How does a small protein grip a surface where greasy side chains sit right beside charged ones? This site on an N-acetyltransferase from Chloroflexota mixes proline, isoleucine and methionine with arginine, glutamine and acidic residues. A binder has to cover the nonpolar parts while leaving the polar groups a partner or access to water.

The target sequence is: MTNWETERLLLRPLTLDDLGALYQLYREPMLMQYVTGQPRSYEKTRERLLSHLMDFDRHGFGYYATILKATGEMIGRCGIQPMPKDTGLEGALAWMFSSAYWNQGLATEFARAMIPYGFTHFPLDRIYAQADIRNPASIRVMQKVGLHMINCDEQYIEYEISRSDFEANKHQ

The starting design, a 69-residue minibinder, is: MEDFSKPDEKLWEIYDRLIEKLKKEGFNSPYEIKESPKYEEFLKYFKKYIQAKSEEEREALLKEMEKLL

Predicted starting complex, target first:
Amino acid sequence: MTNWETERLLLRPLTLDDLGALYQLYREPMLMQYVTGQPRSYEKTRERLLSHLMDFDRHGFGYYATILKATGEMIGRCGIQPMPKDTGLEGALAWMFSSAYWNQGLATEFARAMIPYGFTHFPLDRIYAQADIRNPASIRVMQKVGLHMINCDEQYIEYEISRSDFEANKHQ
Amino acid sequence: MEDFSKPDEKLWEIYDRLIEKLKKEGFNSPYEIKESPKYEEFLKYFKKYIQAKSEEEREALLKEMEKLL
């Protein structure tokens, strides 16, 4: 199934028609400070959207338009970016919501649903997430959804859950 | 009594109380909160907490963060 949902969110594949909404999201300086450091131009947004569409076409998963069910509005872009390796496939878990919707548990709601979906439907060896170390909200989400820290440097922190850990917790 | 195995439970309690305090002081959006002097000071200690190598260091940093409340 290409569309799926959580309590408050509908997630559907991105399309070219989402360029306008995605551009409004990528213009937010506070949101982009931890991604590129700068708001993203319309043309760079189009380039990223095309890249996301190619990933989705190739792998059957990627980034989704994230729709608030109550309003029908696209309020974010969330998913698992496919990360091919020489010996397998990993997933980079990511979420991005308009700042108007921060601190409402939506990122945690998304991630709790996406992790089981990703492992169940795709041959991911692990799912990981990275954040700027100065971003407490993202780190808290990673902890809440059961990822564990595996690396921390001066600027970035990485959390993960392996397939074996996921399968072990599933059989409790 | 919830989950005693959760790391950083005290950290997140302090974080929540700081956000609540900032809202009461009139910082009502994520932008206003992140620009406040108290939040900037909290991030200084938060970064050190995440990088800390011992529980003693983490405990000391939590005490510093609590002073912001």

Each step makes one swap in the parent sequence, meaning the best design so far. All structures and outcomes here come from comparing computed models, and none is a measurement.

## Step 1: W12Y

Is W12Y, in the binder's first helix, likely to make it stickier toward the target? No, it is predicted to be far less sticky. The tryptophan lies against the target's P136, I139, R140 and Q143, and also forms a hydrogen bond with Q143. With tyrosine, the binder can no longer be placed reliably on the target. The smaller ring probably cannot reproduce the indole's combination of broad coverage and a well-placed hydrogen bond.

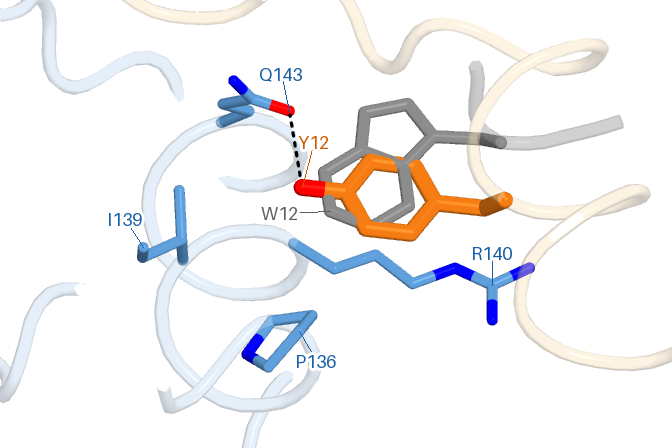
W12Y beside target P136, I139, R140 and Q143, with the old side chain in gray, the new one in orange and target residues in blue. Each close-up shows one of several predicted models, with close polar atoms joined by dashes; only those that persist from model to model count as bonds in the text.

## Step 2: K34Q

Does K34Q, in the second helix, impair binding? Yes, predicted binding is weaker. The lysine rests against target M30 and hydrogen-bonds to target Y34. Glutamine keeps the M30 contact but bonds to target Q33 instead. The new arrangement may be a poorer fit, and the lysine stays.

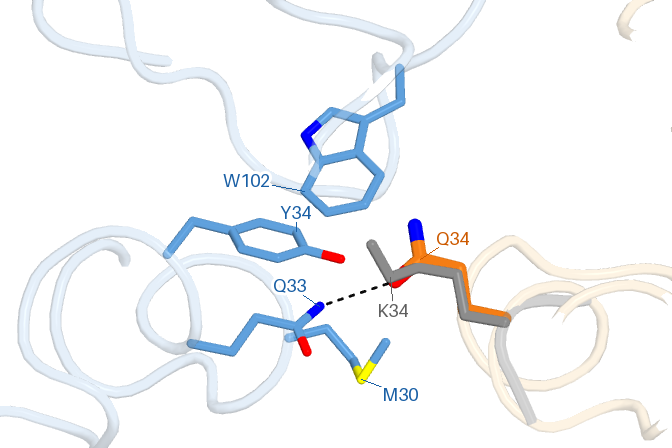
K34Q with target M30, Q33, Y34 and W102.

## Step 3: Q51M

Is Q51M, in the third helix, tolerated without loss of affinity? Yes, and predicted affinity even improves. Glutamine touches only I133 on the target, while methionine also reaches D153 and E154. Even acidic residues have nonpolar carbon atoms, and a flexible, greasy side chain can plausibly settle along them. Q51M joins the parent sequence.

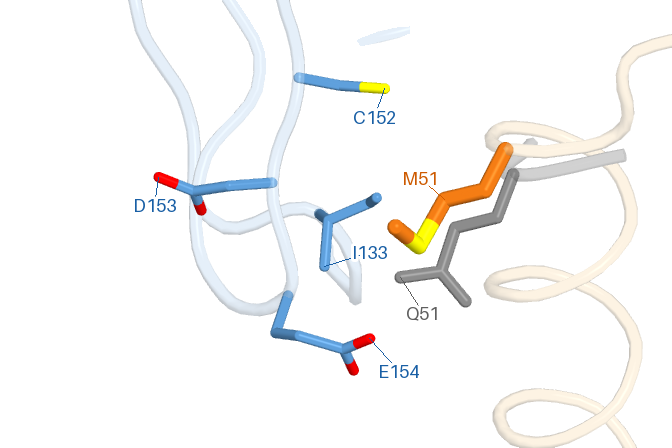
Q51M with target I133, C152, D153 and E154.

## Step 4: Y15V

Could Y15V give the binder a tighter hold? No, the modelled hold is far looser. This tyrosine sits about one helical turn from the binder's W12 and leans on target P136, whereas valine makes no lasting contact with the target. Aromatic rings pair well with proline, and the short, branched valine probably cannot span the gap.

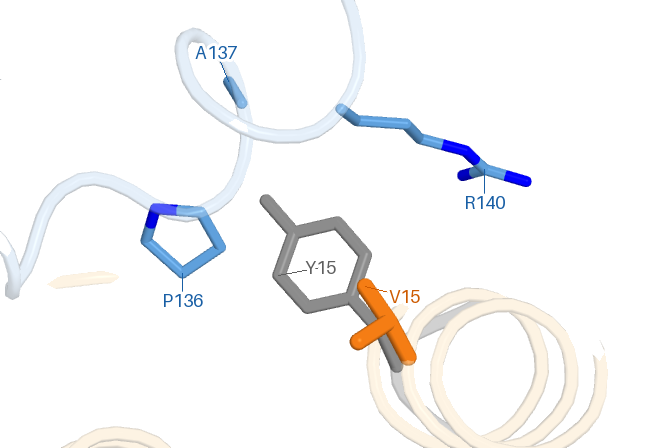
Y15V with target P136, A137 and R140.

## Step 5: K34F

How would K34F change the interaction with the target? It likely wouldn't, as the prediction stays about level. In the current parent sequence, this second-helix lysine only grazes target Q33, Y34 and W102. Phenylalanine makes firmer contact with W102, but to no clear benefit, so it is not adopted. The result suggests that a positive charge is not essential here.

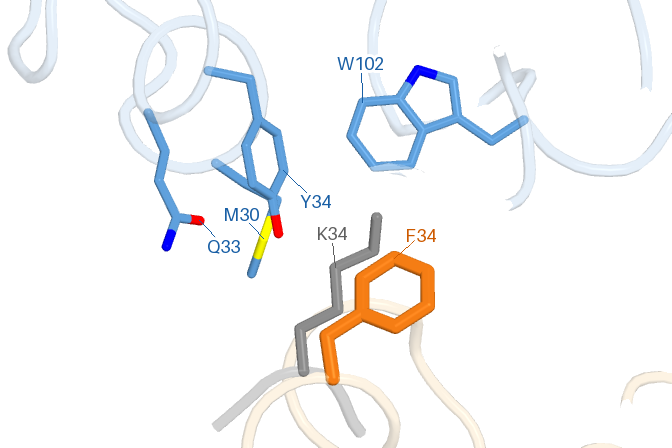
K34F with target M30, Q33, Y34 and W102.

## Step 6: I50M

Could I50M, in the third helix, boost binding? Yes, it is predicted to. Isoleucine contacts target I133, and methionine keeps that contact while extending to I157 on a target strand. Both side chains are nonpolar, so the gain probably comes from the reach of the longer, unbranched one. The parent sequence now carries I50M/Q51M.

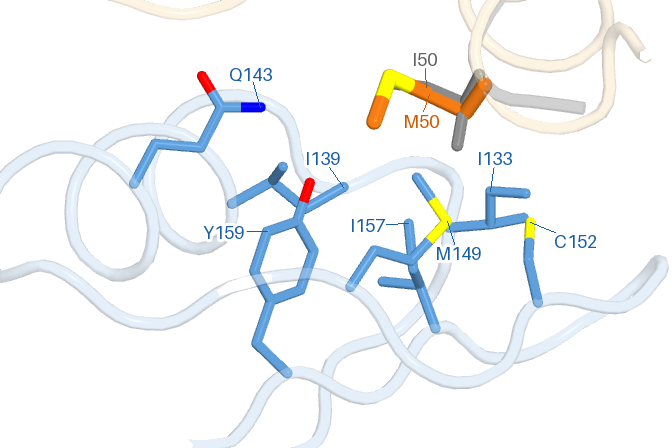
I50M among target residues including I133, I139, M149 and I157.

## Step 7: Y39R

Is Y39R likely to make the binder stickier? No, it is expected to be much less sticky. The tyrosine, in the third helix, only brushes target P136, yet the arginine variant has no dependable modelled position on the target. So light a contact does not explain so large a loss. The ring may support the binder's own fold, or the added charge may sit badly near target R134.

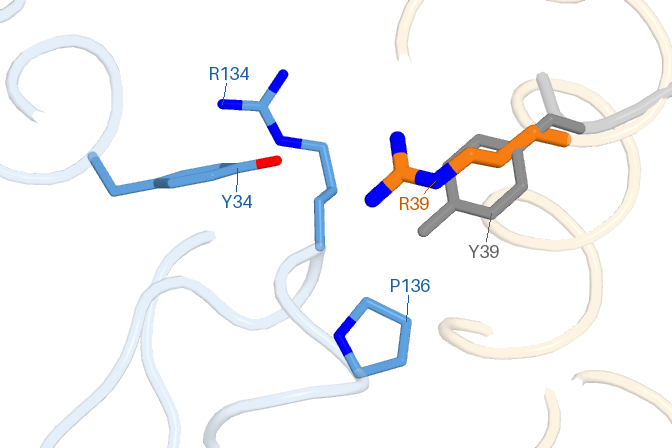
Y39R, laid onto the parent sequence's pose, with target Y34, R134 and P136.

## Step 8: K34Q with I50M/Q51M

Does K34Q impair binding with both methionines in place? Yes, predicted binding is severely impaired. The lysine only skims target Q33 and Y34, while glutamine again lies against M30 and hydrogen-bonds to Q33. Elsewhere, the binder's D8 and W12 both lose their hydrogen bonds to target Q143.

Since phenylalanine is tolerated in step 5, lost charge alone is an unlikely cause. Glutamine's new contacts may instead shift the binder at the expense of those distant bonds.

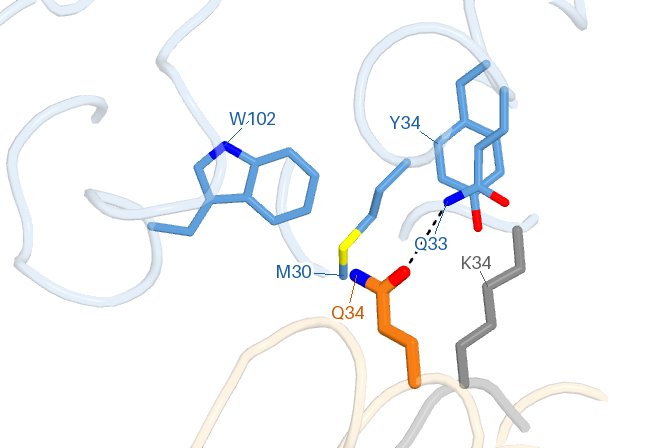
K34Q in the I50M/Q51M background, with target M30, Q33, Y34 and W102.

## Step 9: R17Q

Is R17Q, in the first helix, tolerated without loss of affinity? Yes, computed affinity is essentially unchanged. Neither arginine nor glutamine keeps up any contact with the target, and both suit a water-exposed surface. With nothing gained, the parent sequence retains R17.

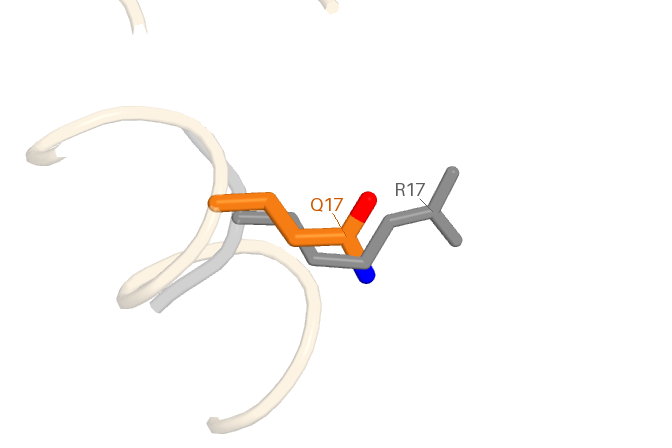
R17Q, with no target residue close enough to be drawn.

## Step 10: L43V

Could L43V tighten the binder's hold? No, the predicted hold stays similar. From the third helix, leucine touches target R134 and P136, while the shorter valine reaches only R134. That loss may cost little because the binder's W12, Y15 and F46 also cover the proline. Leucine remains in place.

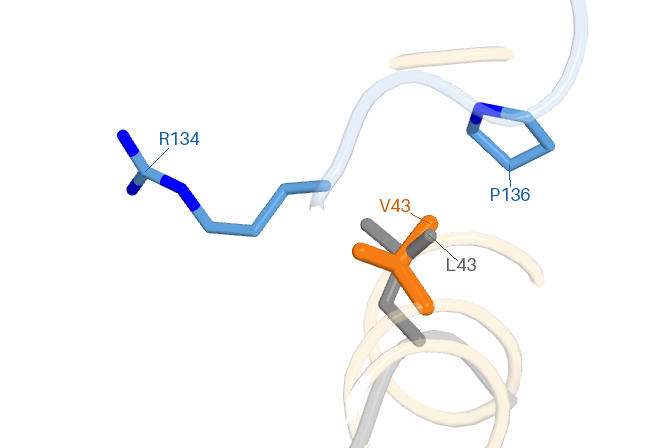
L43V with target R134 and P136.

## Step 11: Y31M

How would Y31M, in the second helix, change the interaction? It is predicted to make little difference. Tyrosine sits against target M30, and methionine does the same. The contact apparently needs neither an aromatic ring nor a hydroxyl, and the swap is not carried forward.

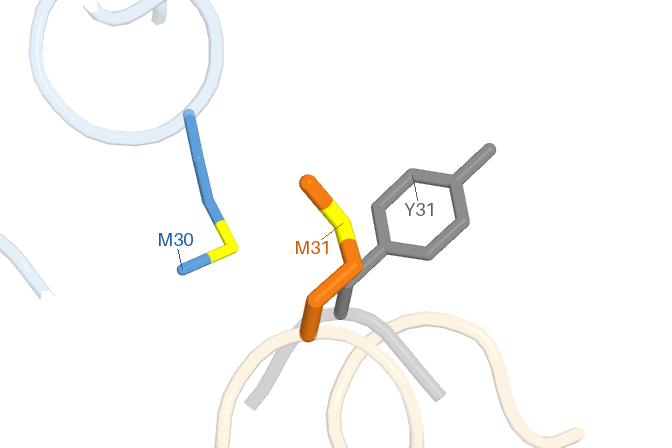
Y31M beside target M30.

## Step 12: K47Y

Could K47Y boost the binder's affinity? No, it lowers the predicted affinity. This third-helix lysine lies along target I133 and E154, forming a salt bridge with the E154 side chain and a hydrogen bond with its backbone. Tyrosine keeps I133 and picks up target R134, but gives up E154 entirely. The ring's new contact seems a poor trade for a charge pair backed by a hydrogen bond.

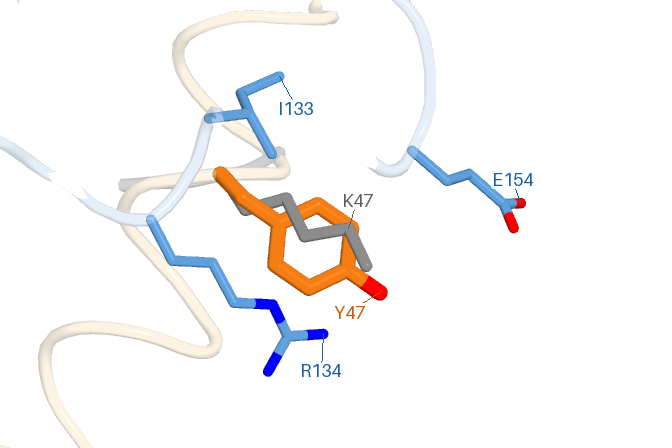
K47Y with target I133, R134 and E154.

## Step 13: Y31H

Is Y31H likely to make the binder stickier? No, modelled binding is about the same. Histidine is smaller and more polar than tyrosine, yet it still meets target M30. Taken with step 11, this suggests a forgiving position where several side chains can do the same job. The parent sequence keeps its tyrosine.

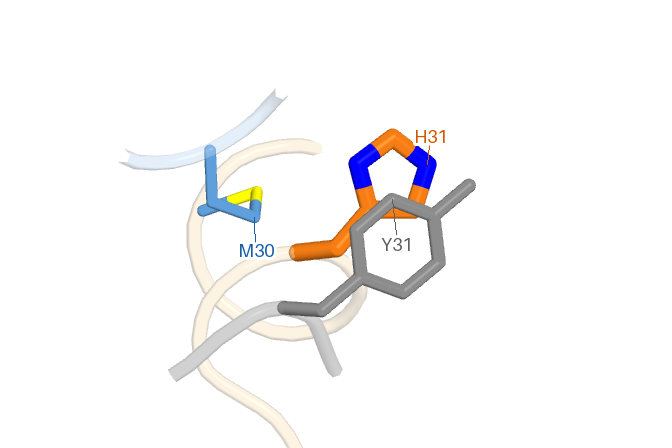
Y31H beside target M30.

## Step 14: F46D

Does F46D, in the third helix, impair binding? Yes, predicted binding falls sharply. Phenylalanine presses against target P136 and I139, and with aspartate no trustworthy arrangement of the complex emerges. The likely problem is twofold: a large nonpolar surface disappears, and a charge would have to shed water beside side chains that cannot compensate it.

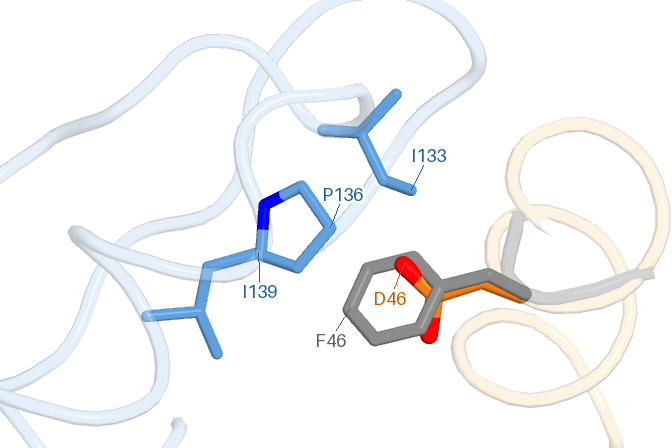
F46D, laid onto the parent sequence's pose, with target I133, P136 and I139.

## Step 15: E25K

Is E25K tolerated without loss of affinity? Yes, expected affinity stays about level. The swap reverses a charge in the first helix, but neither side chain engages the target in any sustained way, which probably explains the indifference. The glutamate is retained.

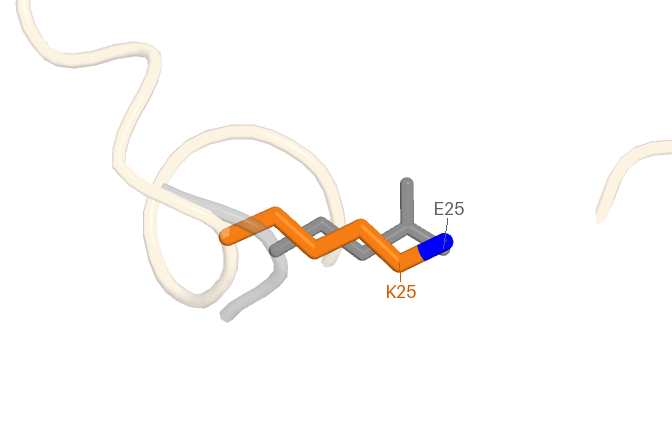
E25K, with no target residue near enough to appear.

## What this target wants

The best design overall is I50M/Q51M, which has a confidently modelled interface and is predicted to bind far better than the start.

Its sequence is: MEDFSKPDEKLWEIYDRLIEKLKKEGFNSPYEIKESPKYEEFLKYFKKYMMAKSEEEREALLKEMEKLL

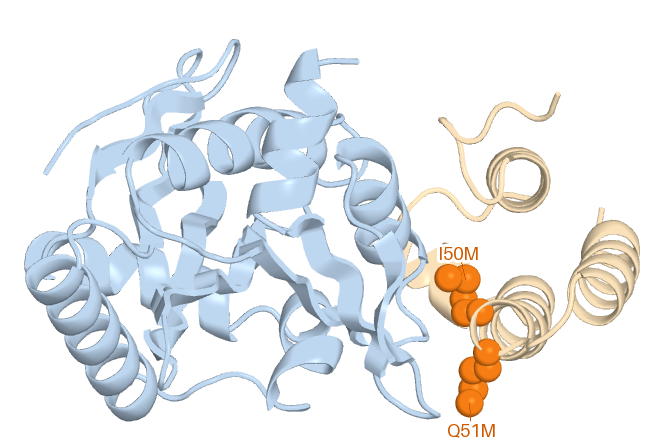
The whole final complex, with the target in pale blue, the binder in pale orange and the I50M/Q51M side chains as orange spheres.

The predictions favor large aromatic side chains over the target helix that carries P136 and I139. The binder's W12, Y15 and F46 supply them, and at position 12 even tyrosine falls far short. Polar contacts border this cluster: binder D8 and W12 hydrogen-bond to target Q143, and binder D16 pairs with target R140, although no step tests either aspartate directly.

Around target I133, the models prefer long, flexible, nonpolar side chains. Binder M50 extends to target I157, and binder M51 lies along target C152, D153 and E154 in the final complex. Nearby, binder position 47 does better with a lysine that can pair with E154 than with tyrosine.

Binder positions 17, 25, 31 and 43 accept the swaps tried with little predicted effect. The changes to avoid are shrinking the central aromatics, putting a charge in place of F46 or Y39, giving up the K47 salt bridge, and placing glutamine at position 34.